The target is a DUF1488 domain-containing protein from Sphingomonas.

Target sequence: MPNTGLTIDTATFTDNPTDYQVEFTGTVDDEQQQFAVKYSALEALAGEQTLDDPLSVAQAQTARLAEAAGKALGRGQASDLVTIGEGDLL

Starting antibody Fv: VH: EVQLVQSGAEVKKPGESLKISCKGSGYSDDLISVGWVRQMPGKGLEWMGMILLMTNKAYYSEKFKVQVTISADKSISTAYLQWSSLKASDTAMYYCARPKSESDTQYEYWGQGTLVTVSS VL: DIVMTQTPLSLSVTPGQPASISCRSSQSLVRYDGRTYLHWYLQKPGQSPQLLIYEASNRASGVPDRFSGSGSGTDFTLKISRVEAEDVGVYYCMQQLNVPYTFGQGTKVEIK

Computed backbone of the complex, before any changes:
Amino acid sequence: MPNTGLTIDTATFTDNPTDYQVEFTGTVDDEQQQFAVKYSALEALAGEQTLDDPLSVAQAQTARLAEAAGKALGRGQASDLVTIGEGDLL
Amino acid sequence: EVQLVQSGAEVKKPGESLKISCKGSGYSDDLISVGWVRQMPGKGLEWMGMILLMTNKAYYSEKFKVQVTISADKSISTAYLQWSSLKASDTAMYYCARPKSESDTQYEYWGQGTLVTVSS
Amino acid sequence: DIVMTQTPLSLSVTPGQPASISCRSSQSLVRYDGRTYLHWYLQKPGQSPQLLIYEASNRASGVPDRFSGSGSGTDFTLKISRVEAEDVGVYYCMQQLNVPYTFGQGTKVEIK
């Protein structure tokens, strides 16, 4: 079913400092999609807290990340990895 | 223009502590990292680790993880490499390096190197 | 850790002749975005390393076009079409795909 809510598999959060991002798997309509949230977006989600533990920030913000992931996916670009930036947090 | 300026050469004895620095003089809004590279006399380059200034998180090659501490002070654009107890085997040239931008992994900018000599 | 293996470890070249350096990684350096995280650095005698080739095949700013890089996946080659005296030094391949980043052993290039 298209447009069913997105569920993040929080066990898949992986820190990727090479690309300045945290990567994770989400599920939409029983199909898996790979996502990456840029550190700049995670910093915006963290508010006043520093990003010295990006995985902990991602875990704490899972609900907002799911919302942002859905927005990024909805931009309609097919990709093996969907990138979530600050613009997806609005 | 980005420059990396490292602290001067050091002559130390085994068991002494040491903290060397790498100061950047470029400014950027992008995520920036500083890597540390060791070159033992007559040997090749070894990546020791890096720090991401945005997150203040350090990442290490396993070989160096318990031997050194990598840190930074973002307010003065400076990264550090630190030993609590030097060994003769720490005698080497130490370089810092960084990428041009968050979009690049390659080390575009390199410091001039800091020669550390540890001898009895 | 990704192991980087360079061959040869030493190369003595007549001026004006070509040189070729091989670098092999223990696993693919190509990511899902199609980019290759293999870079080449040159360390001239008494100097800091300098970026020569990035992402397998792109010359860094100011690098002469006699230098070229090629390859993908696990097999990479650096070529110098006509070696000049200023090209002496040690050439390193480096993967920067996965932490810890790793260098090859280096290839020392000398003039005969």

All structures and binding effects described here are computed, not measured in a laboratory.

## Step 1: L:Leu97

The first swap is light-chain leucine 97 to tyrosine. Next to the parent, meaning the best design so far, the variant is predicted to bind about equally well. Residues are numbered sequentially along each chain, with H: and L: marking the binder's heavy and light chains and target residues left unprefixed.

L:Leu97 makes a backbone hydrogen bond to Thr18 in a target loop, whereas L:Tyr97 only grazes it, and L:Arg31 stops packing against Asp19. Neither contact appears decisive, and the starting design remains the parent.

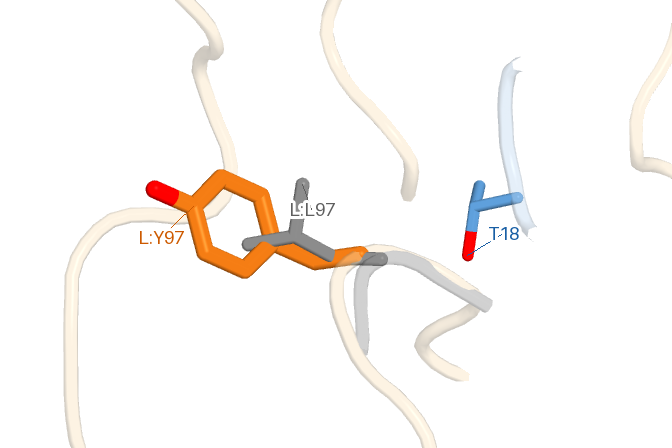
L: leucine 97 to tyrosine beside Thr18, with the old side chain gray, the new one orange and the target blue. Dashes in these pictures mark polar contacts in a single prediction; the text goes by what most predictions agree on, which may be fewer bonds.

## Step 2: L:Gln96

All told, swapping L: glutamine 96 to asparagine in CDR-L3 gives far stronger predicted binding. Glutamine hardly meets Thr18, but asparagine, one methylene shorter, packs against it and forms a backbone hydrogen bond. Nearby, L:Tyr37 gains packing with Asp19, L:Arg35 a salt bridge to it, and L:Tyr32 contact with Gln34, although backbone hydrogen bonds at H:Thr55 and L:Leu97 disappear. The shorter amide may let the light chain settle closer to the target loop. This variant becomes the parent.

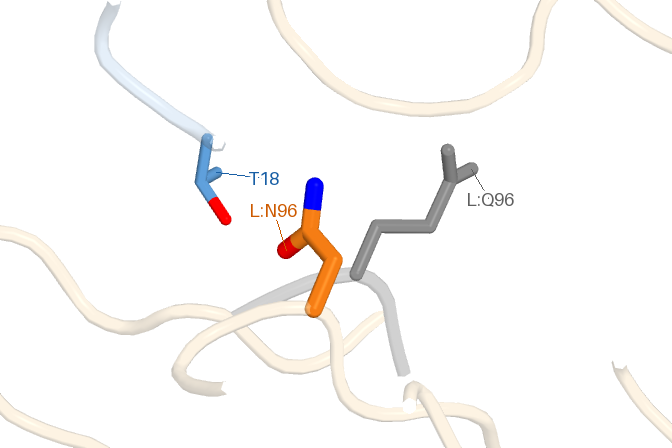
L: glutamine 96 to asparagine, with target Thr18.

## Step 3: H:Pro99 and L:Val99

After H: proline 99 to isoleucine and L: valine 99 to asparagine, modelled binding is far worse than the parent's. H:Ile99 in CDR-H3 rests against Tyr20, which proline only brushes, while L:Asn99 gives up valine's faint contact with Pro17. Packing also lapses between H:Ile32 and Tyr20, H:Met50 and Pro17, and H:Thr55 and Leu51. Neither swap can be blamed individually, and both are dropped.

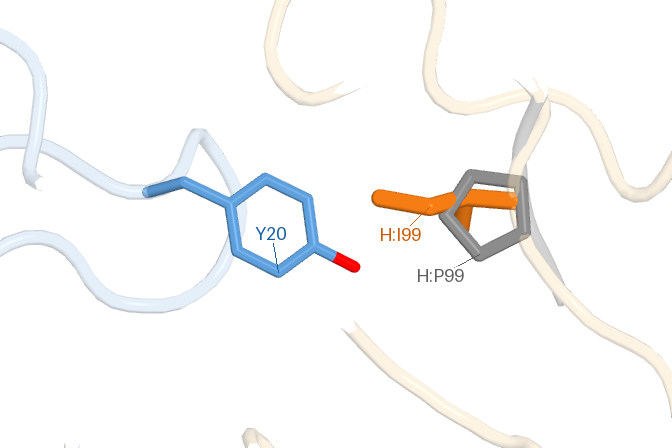
H: proline 99 to isoleucine near Tyr20, with the old binder laid onto the new pose.

## Step 4: H:Pro99

Where H: proline 99 to leucine is made alone, predicted affinity slips. Leucine also reaches Tyr20, but L:Asn96 no longer packs against Thr18. Both larger replacements add contact in variants that fare worse, suggesting that proline's constrained backbone helps shape CDR-H3. Proline stays.

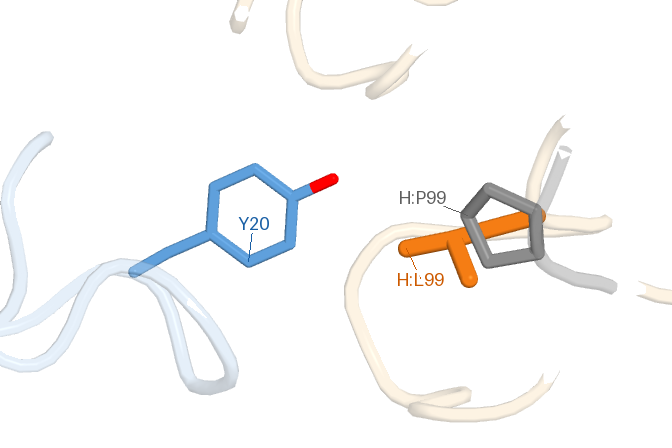
H: proline 99 to leucine, with target Tyr20.

## Step 5: H:Ile32 and L:Tyr32

On this prediction, H: isoleucine 32 to leucine with L: tyrosine 32 to threonine would leave binding much the same. In CDR-H1, leucine covers Tyr20 as its isomer does. In CDR-L1, threonine keeps the contact with Gln34 and trades Leu81 for Asp80. Similar packing plausibly explains the tie, and neither swap is kept.

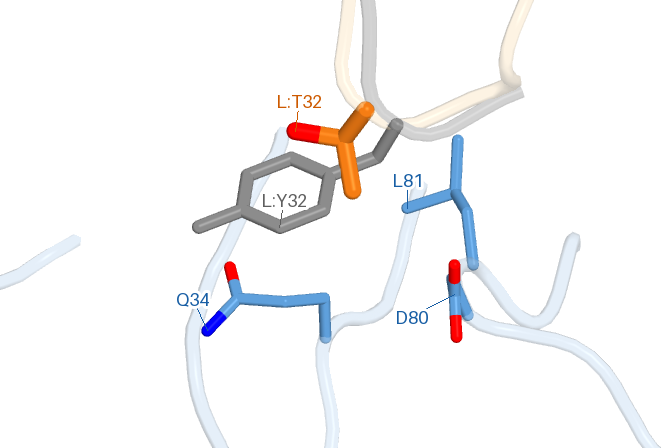
L: tyrosine 32 to threonine, with target Gln34, Asp80 and Leu81.

## Step 6: L:Tyr32

Next to the parent, the L: tyrosine 32 to asparagine variant is expected to bind about as well. Asparagine leaves Gln34 and Leu81 and finds no lasting partner, while several heavy-chain contacts rearrange. The aromatic ring seems dispensable, and the parent stands.

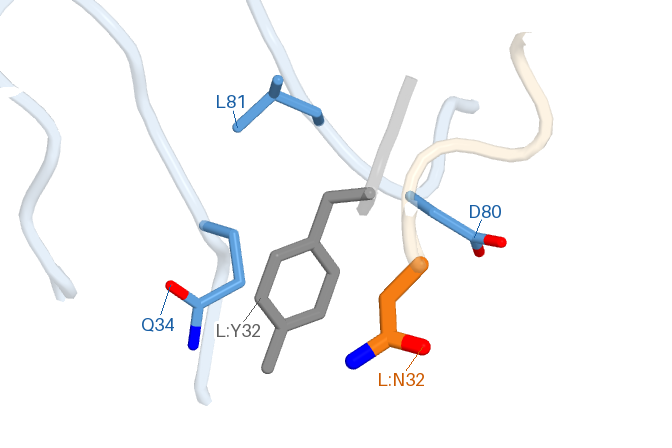
L: tyrosine 32 to asparagine, with target Gln34, Asp80 and Leu81.

## Step 7: L:Tyr37

Overall, the L: tyrosine 37 to phenylalanine variant binds far more weakly in the model. This CDR-L1 tyrosine lies against Thr18 and Asp19 and hydrogen-bonds to the latter. Phenylalanine retains only the Thr18 contact, and packing by L:Asn96 and L:Tyr32 also suffers. Because the swap removes just the hydroxyl, its bond to the aspartate probably anchors this region. Tyrosine is retained.

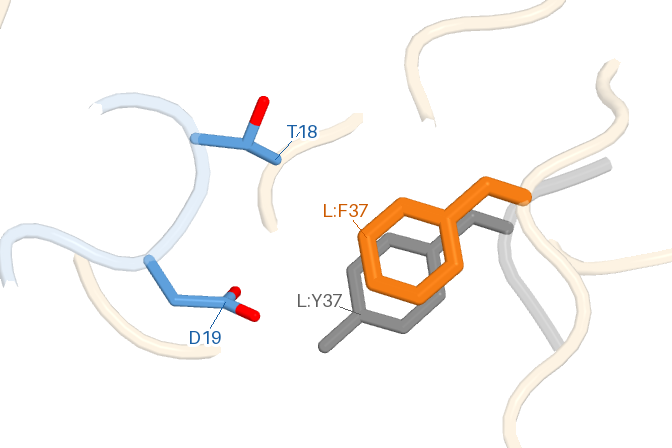
L: tyrosine 37 to phenylalanine, with target Thr18 and Asp19.

## Step 8: L:Tyr32

Computed binding after L: tyrosine 32 to lysine is on par with the parent's. Lysine replaces packing against Gln34 and Leu81 with a hydrogen bond to Gln34 and a salt bridge to Glu23. The cost of stripping water from these charges may cancel their attraction. The swap is not carried forward.

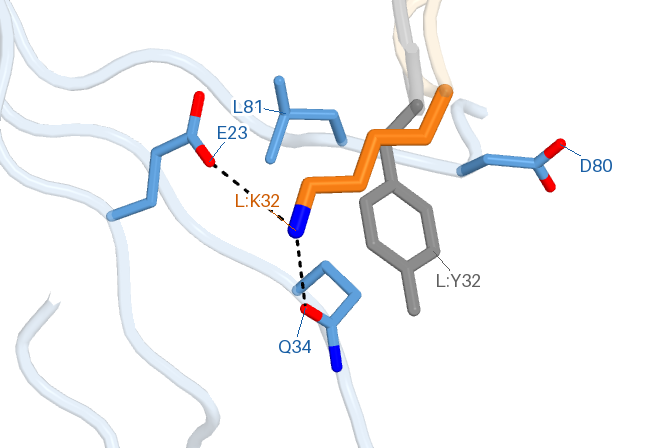
L: tyrosine 32 to lysine, with target Glu23, Gln34, Asp80 and Leu81.

## Step 9: H:Leu52

With H: leucine 52 to valine in CDR-H2, predicted affinity climbs. Leucine touches Pro17, Tyr20 and Tyr39, while valine keeps only the two tyrosines, and H:Ser33 gains packing and a hydrogen bond with Tyr20. Those serine contacts also arise in steps 3, 6 and 8 without a net benefit, so they are at most a partial explanation. The smaller side chain may simply fit the aromatic rings better. This variant becomes the parent.

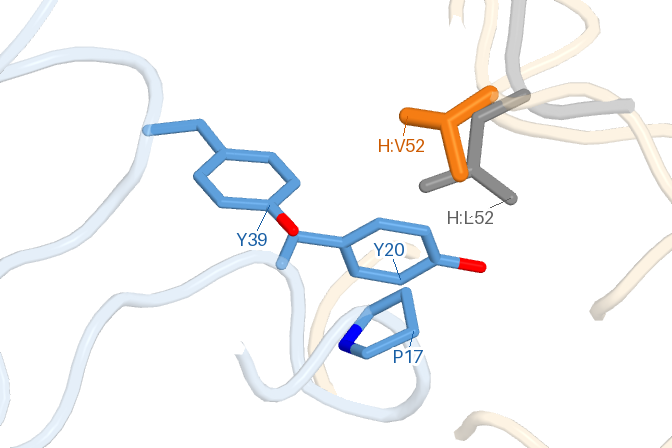
H: leucine 52 to valine, with target Pro17, Tyr20 and Tyr39.

## Step 10: H:Glu102

As modelled, H: glutamate 102 to proline would make binding no different. Either residue in CDR-H3 leans on Tyr20, so the charge appears unnecessary. Around that tyrosine, H:Leu31 and H:Ser33 gain backbone hydrogen bonds as H:Ile32 and H:Ser33 lose packing, perhaps an even exchange. The parent is unchanged.

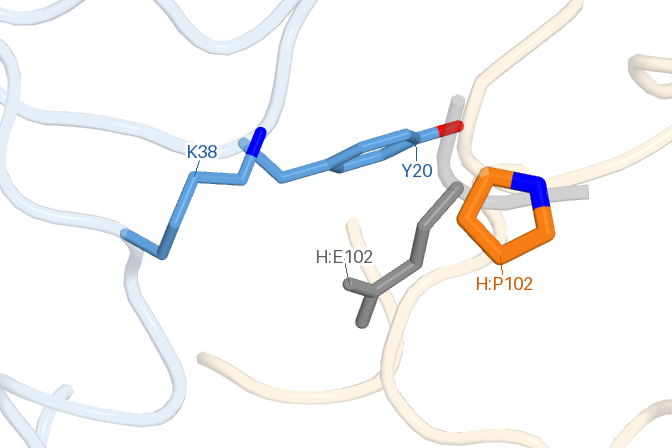
H: glutamate 102 to proline, with target Tyr20 and Lys38.

## Step 11: H:Lys57

Compared with the parent, the H: lysine 57 to glycine variant is predicted to bind equally well. The salt bridge from CDR-H2 to Asp15 vanishes, and glycine merely skims Asp52, while H:Thr55 recovers its backbone hydrogen bond to Asp52. Either the bridge contributes little or the recovered bond compensates. Lysine stays.

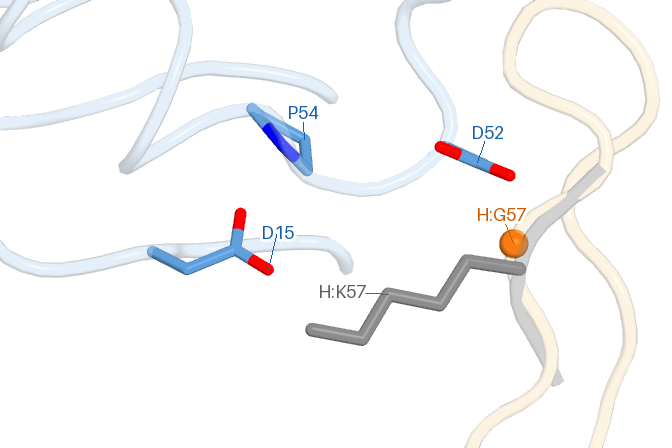
H: lysine 57 to glycine, with target Asp15, Asp52 and Pro54.

## Step 12: L:Tyr37

All told, L: tyrosine 37 to phenylalanine, now alongside H:Val52, weakens computed binding. The hydrogen bond and packing with Asp19 are lost again, and the ring scarcely reaches Thr18. A penalty in two backgrounds strengthens the case for the hydroxyl, and the swap is set aside.

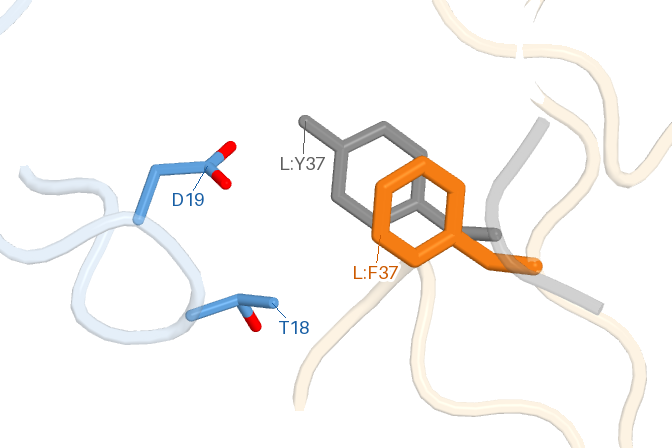
L: tyrosine 37 to phenylalanine, beside target Thr18 and Asp19.

## Step 13: H:Tyr59

Predicted binding after H: tyrosine 59 to phenylalanine is worse than the parent's. The CDR-H2 ring still sits against Pro17 but can no longer hydrogen-bond to Asp15 and Tyr39. Salt bridges from H:Lys57 to Asp15 and L:Arg35 to Asp19 also break. Since step 11 tolerates losing the first bridge, the hydroxyl's own bonds likely matter more than it does. Tyrosine is kept.

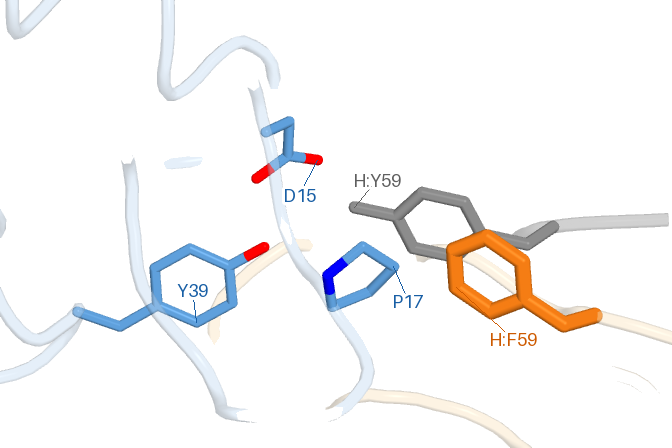
H: tyrosine 59 to phenylalanine, with target Asp15, Pro17 and Tyr39.

## Step 14: H:Met54

Where H: methionine 54 to lysine is made in CDR-H2, modelled affinity is preserved. Both side chains lie against Tyr39 and Ser40 on a target helix, and lysine exchanges the Leu51 contact for a salt bridge to Glu43. As in step 8, a new charge pair brings no evident advantage, and the parent stands.

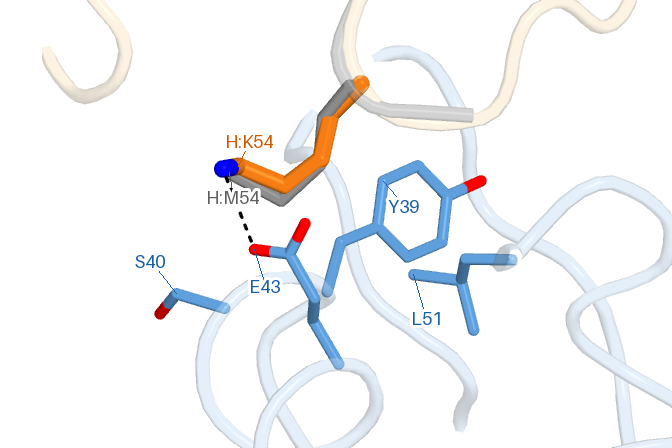
H: methionine 54 to lysine, with target Tyr39, Ser40, Glu43 and Leu51.

## Step 15: L:Tyr32

On this prediction, L: tyrosine 32 to phenylalanine would leave binding essentially unaltered. The ring still meets Gln34 and adds Asp80. Unlike those of L:Tyr37 and H:Tyr59, this hydroxyl has no modelled bond to the target, which may be why it is expendable. The swap is not adopted.

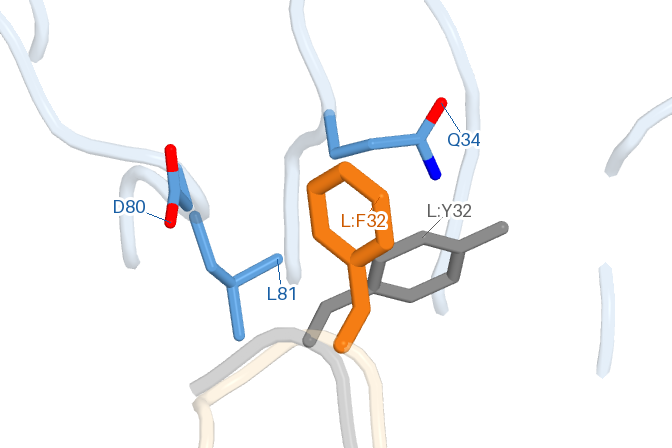
L: tyrosine 32 to phenylalanine, with target Gln34, Asp80 and Leu81.

## Step 16: H:Tyr59

Next to the parent, the H: tyrosine 59 to threonine variant is expected to bind worse. It loses the Pro17 packing and both hydrogen bonds, and new contacts elsewhere, including H:Glu102 with Lys38, do not make up the difference. Threonine's hydroxyl is presumably held too close to the backbone to reach Asp15 or Tyr39. The parent is retained.

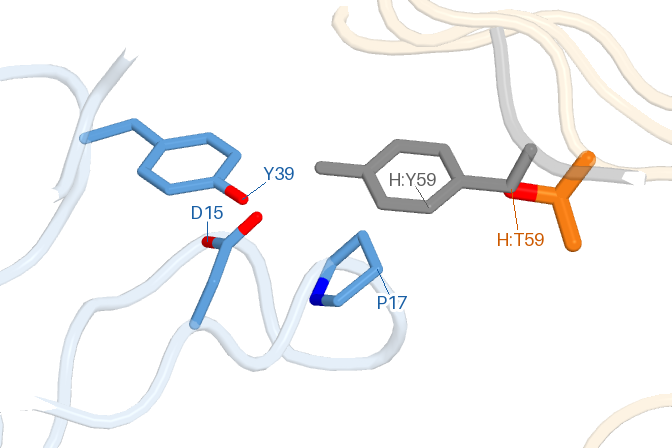
H: tyrosine 59 to threonine, with target Asp15, Pro17 and Tyr39.

## Step 17: H:Met54 and L:Leu97

Taken together, H: methionine 54 to isoleucine and L: leucine 97 to tyrosine strengthen predicted binding. H:Ile54 keeps Tyr39 and Ser40 and packs against Glu43 in place of Leu51, while L:Tyr97, like the leucine, only grazes Thr18. A branched, less flexible side chain may suit the helix, and the tyrosine alone is neutral in step 1. That comparison uses another parent, however, so the credit remains uncertain. Both swaps are kept.

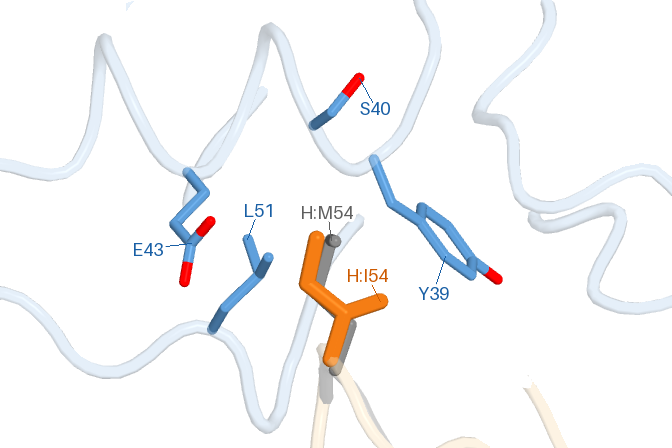
H: methionine 54 to isoleucine, with target Tyr39, Ser40, Glu43 and Leu51.

## What the predictions favor

The best design combines L:Asn96, L:Tyr97, H:Val52 and H:Ile54. Its interface is modelled with confidence, and it is predicted to bind far better than the start.

Final sequence: VH: EVQLVQSGAEVKKPGESLKISCKGSGYSDDLISVGWVRQMPGKGLEWMGMIVLITNKAYYSEKFKVQVTISADKSISTAYLQWSSLKASDTAMYYCARPKSESDTQYEYWGQGTLVTVSS VL: DIVMTQTPLSLSVTPGQPASISCRSSQSLVRYDGRTYLHWYLQKPGQSPQLLIYEASNRASGVPDRFSGSGSGTDFTLKISRVEAEDVGVYYCMQNYNVPYTFGQGTKVEIK

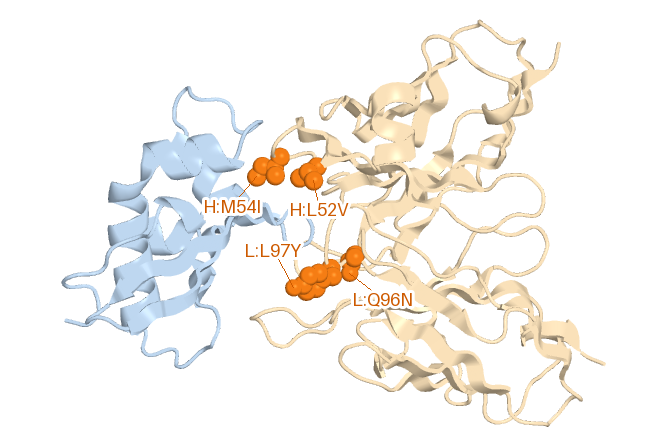
The final complex, with the target pale blue, the binder pale orange and side chains that differ from the start as orange spheres.

The predictions favor a binder that grips the target from Asp15 to Tyr20 with well-placed polar groups: tyrosine at L:37 for Asp19, tyrosine at H:59 for Asp15, Pro17 and nearby Tyr39, and a short asparagine at L:96 against Thr18. Around Tyr20 and the Tyr39 helix they favor compact hydrophobic residues, namely valine at H:52 and, less certainly, isoleucine at H:54.

Position L:32 accepts varied chemistry, and H:57 and H:102 each tolerate losing their charge. New salt bridges to Glu23 or Glu43 bring no predicted gain. The changes to avoid are removing the hydroxyl of L:Tyr37 or H:Tyr59, shortening H:Tyr59, and replacing H:Pro99 with a larger aliphatic residue.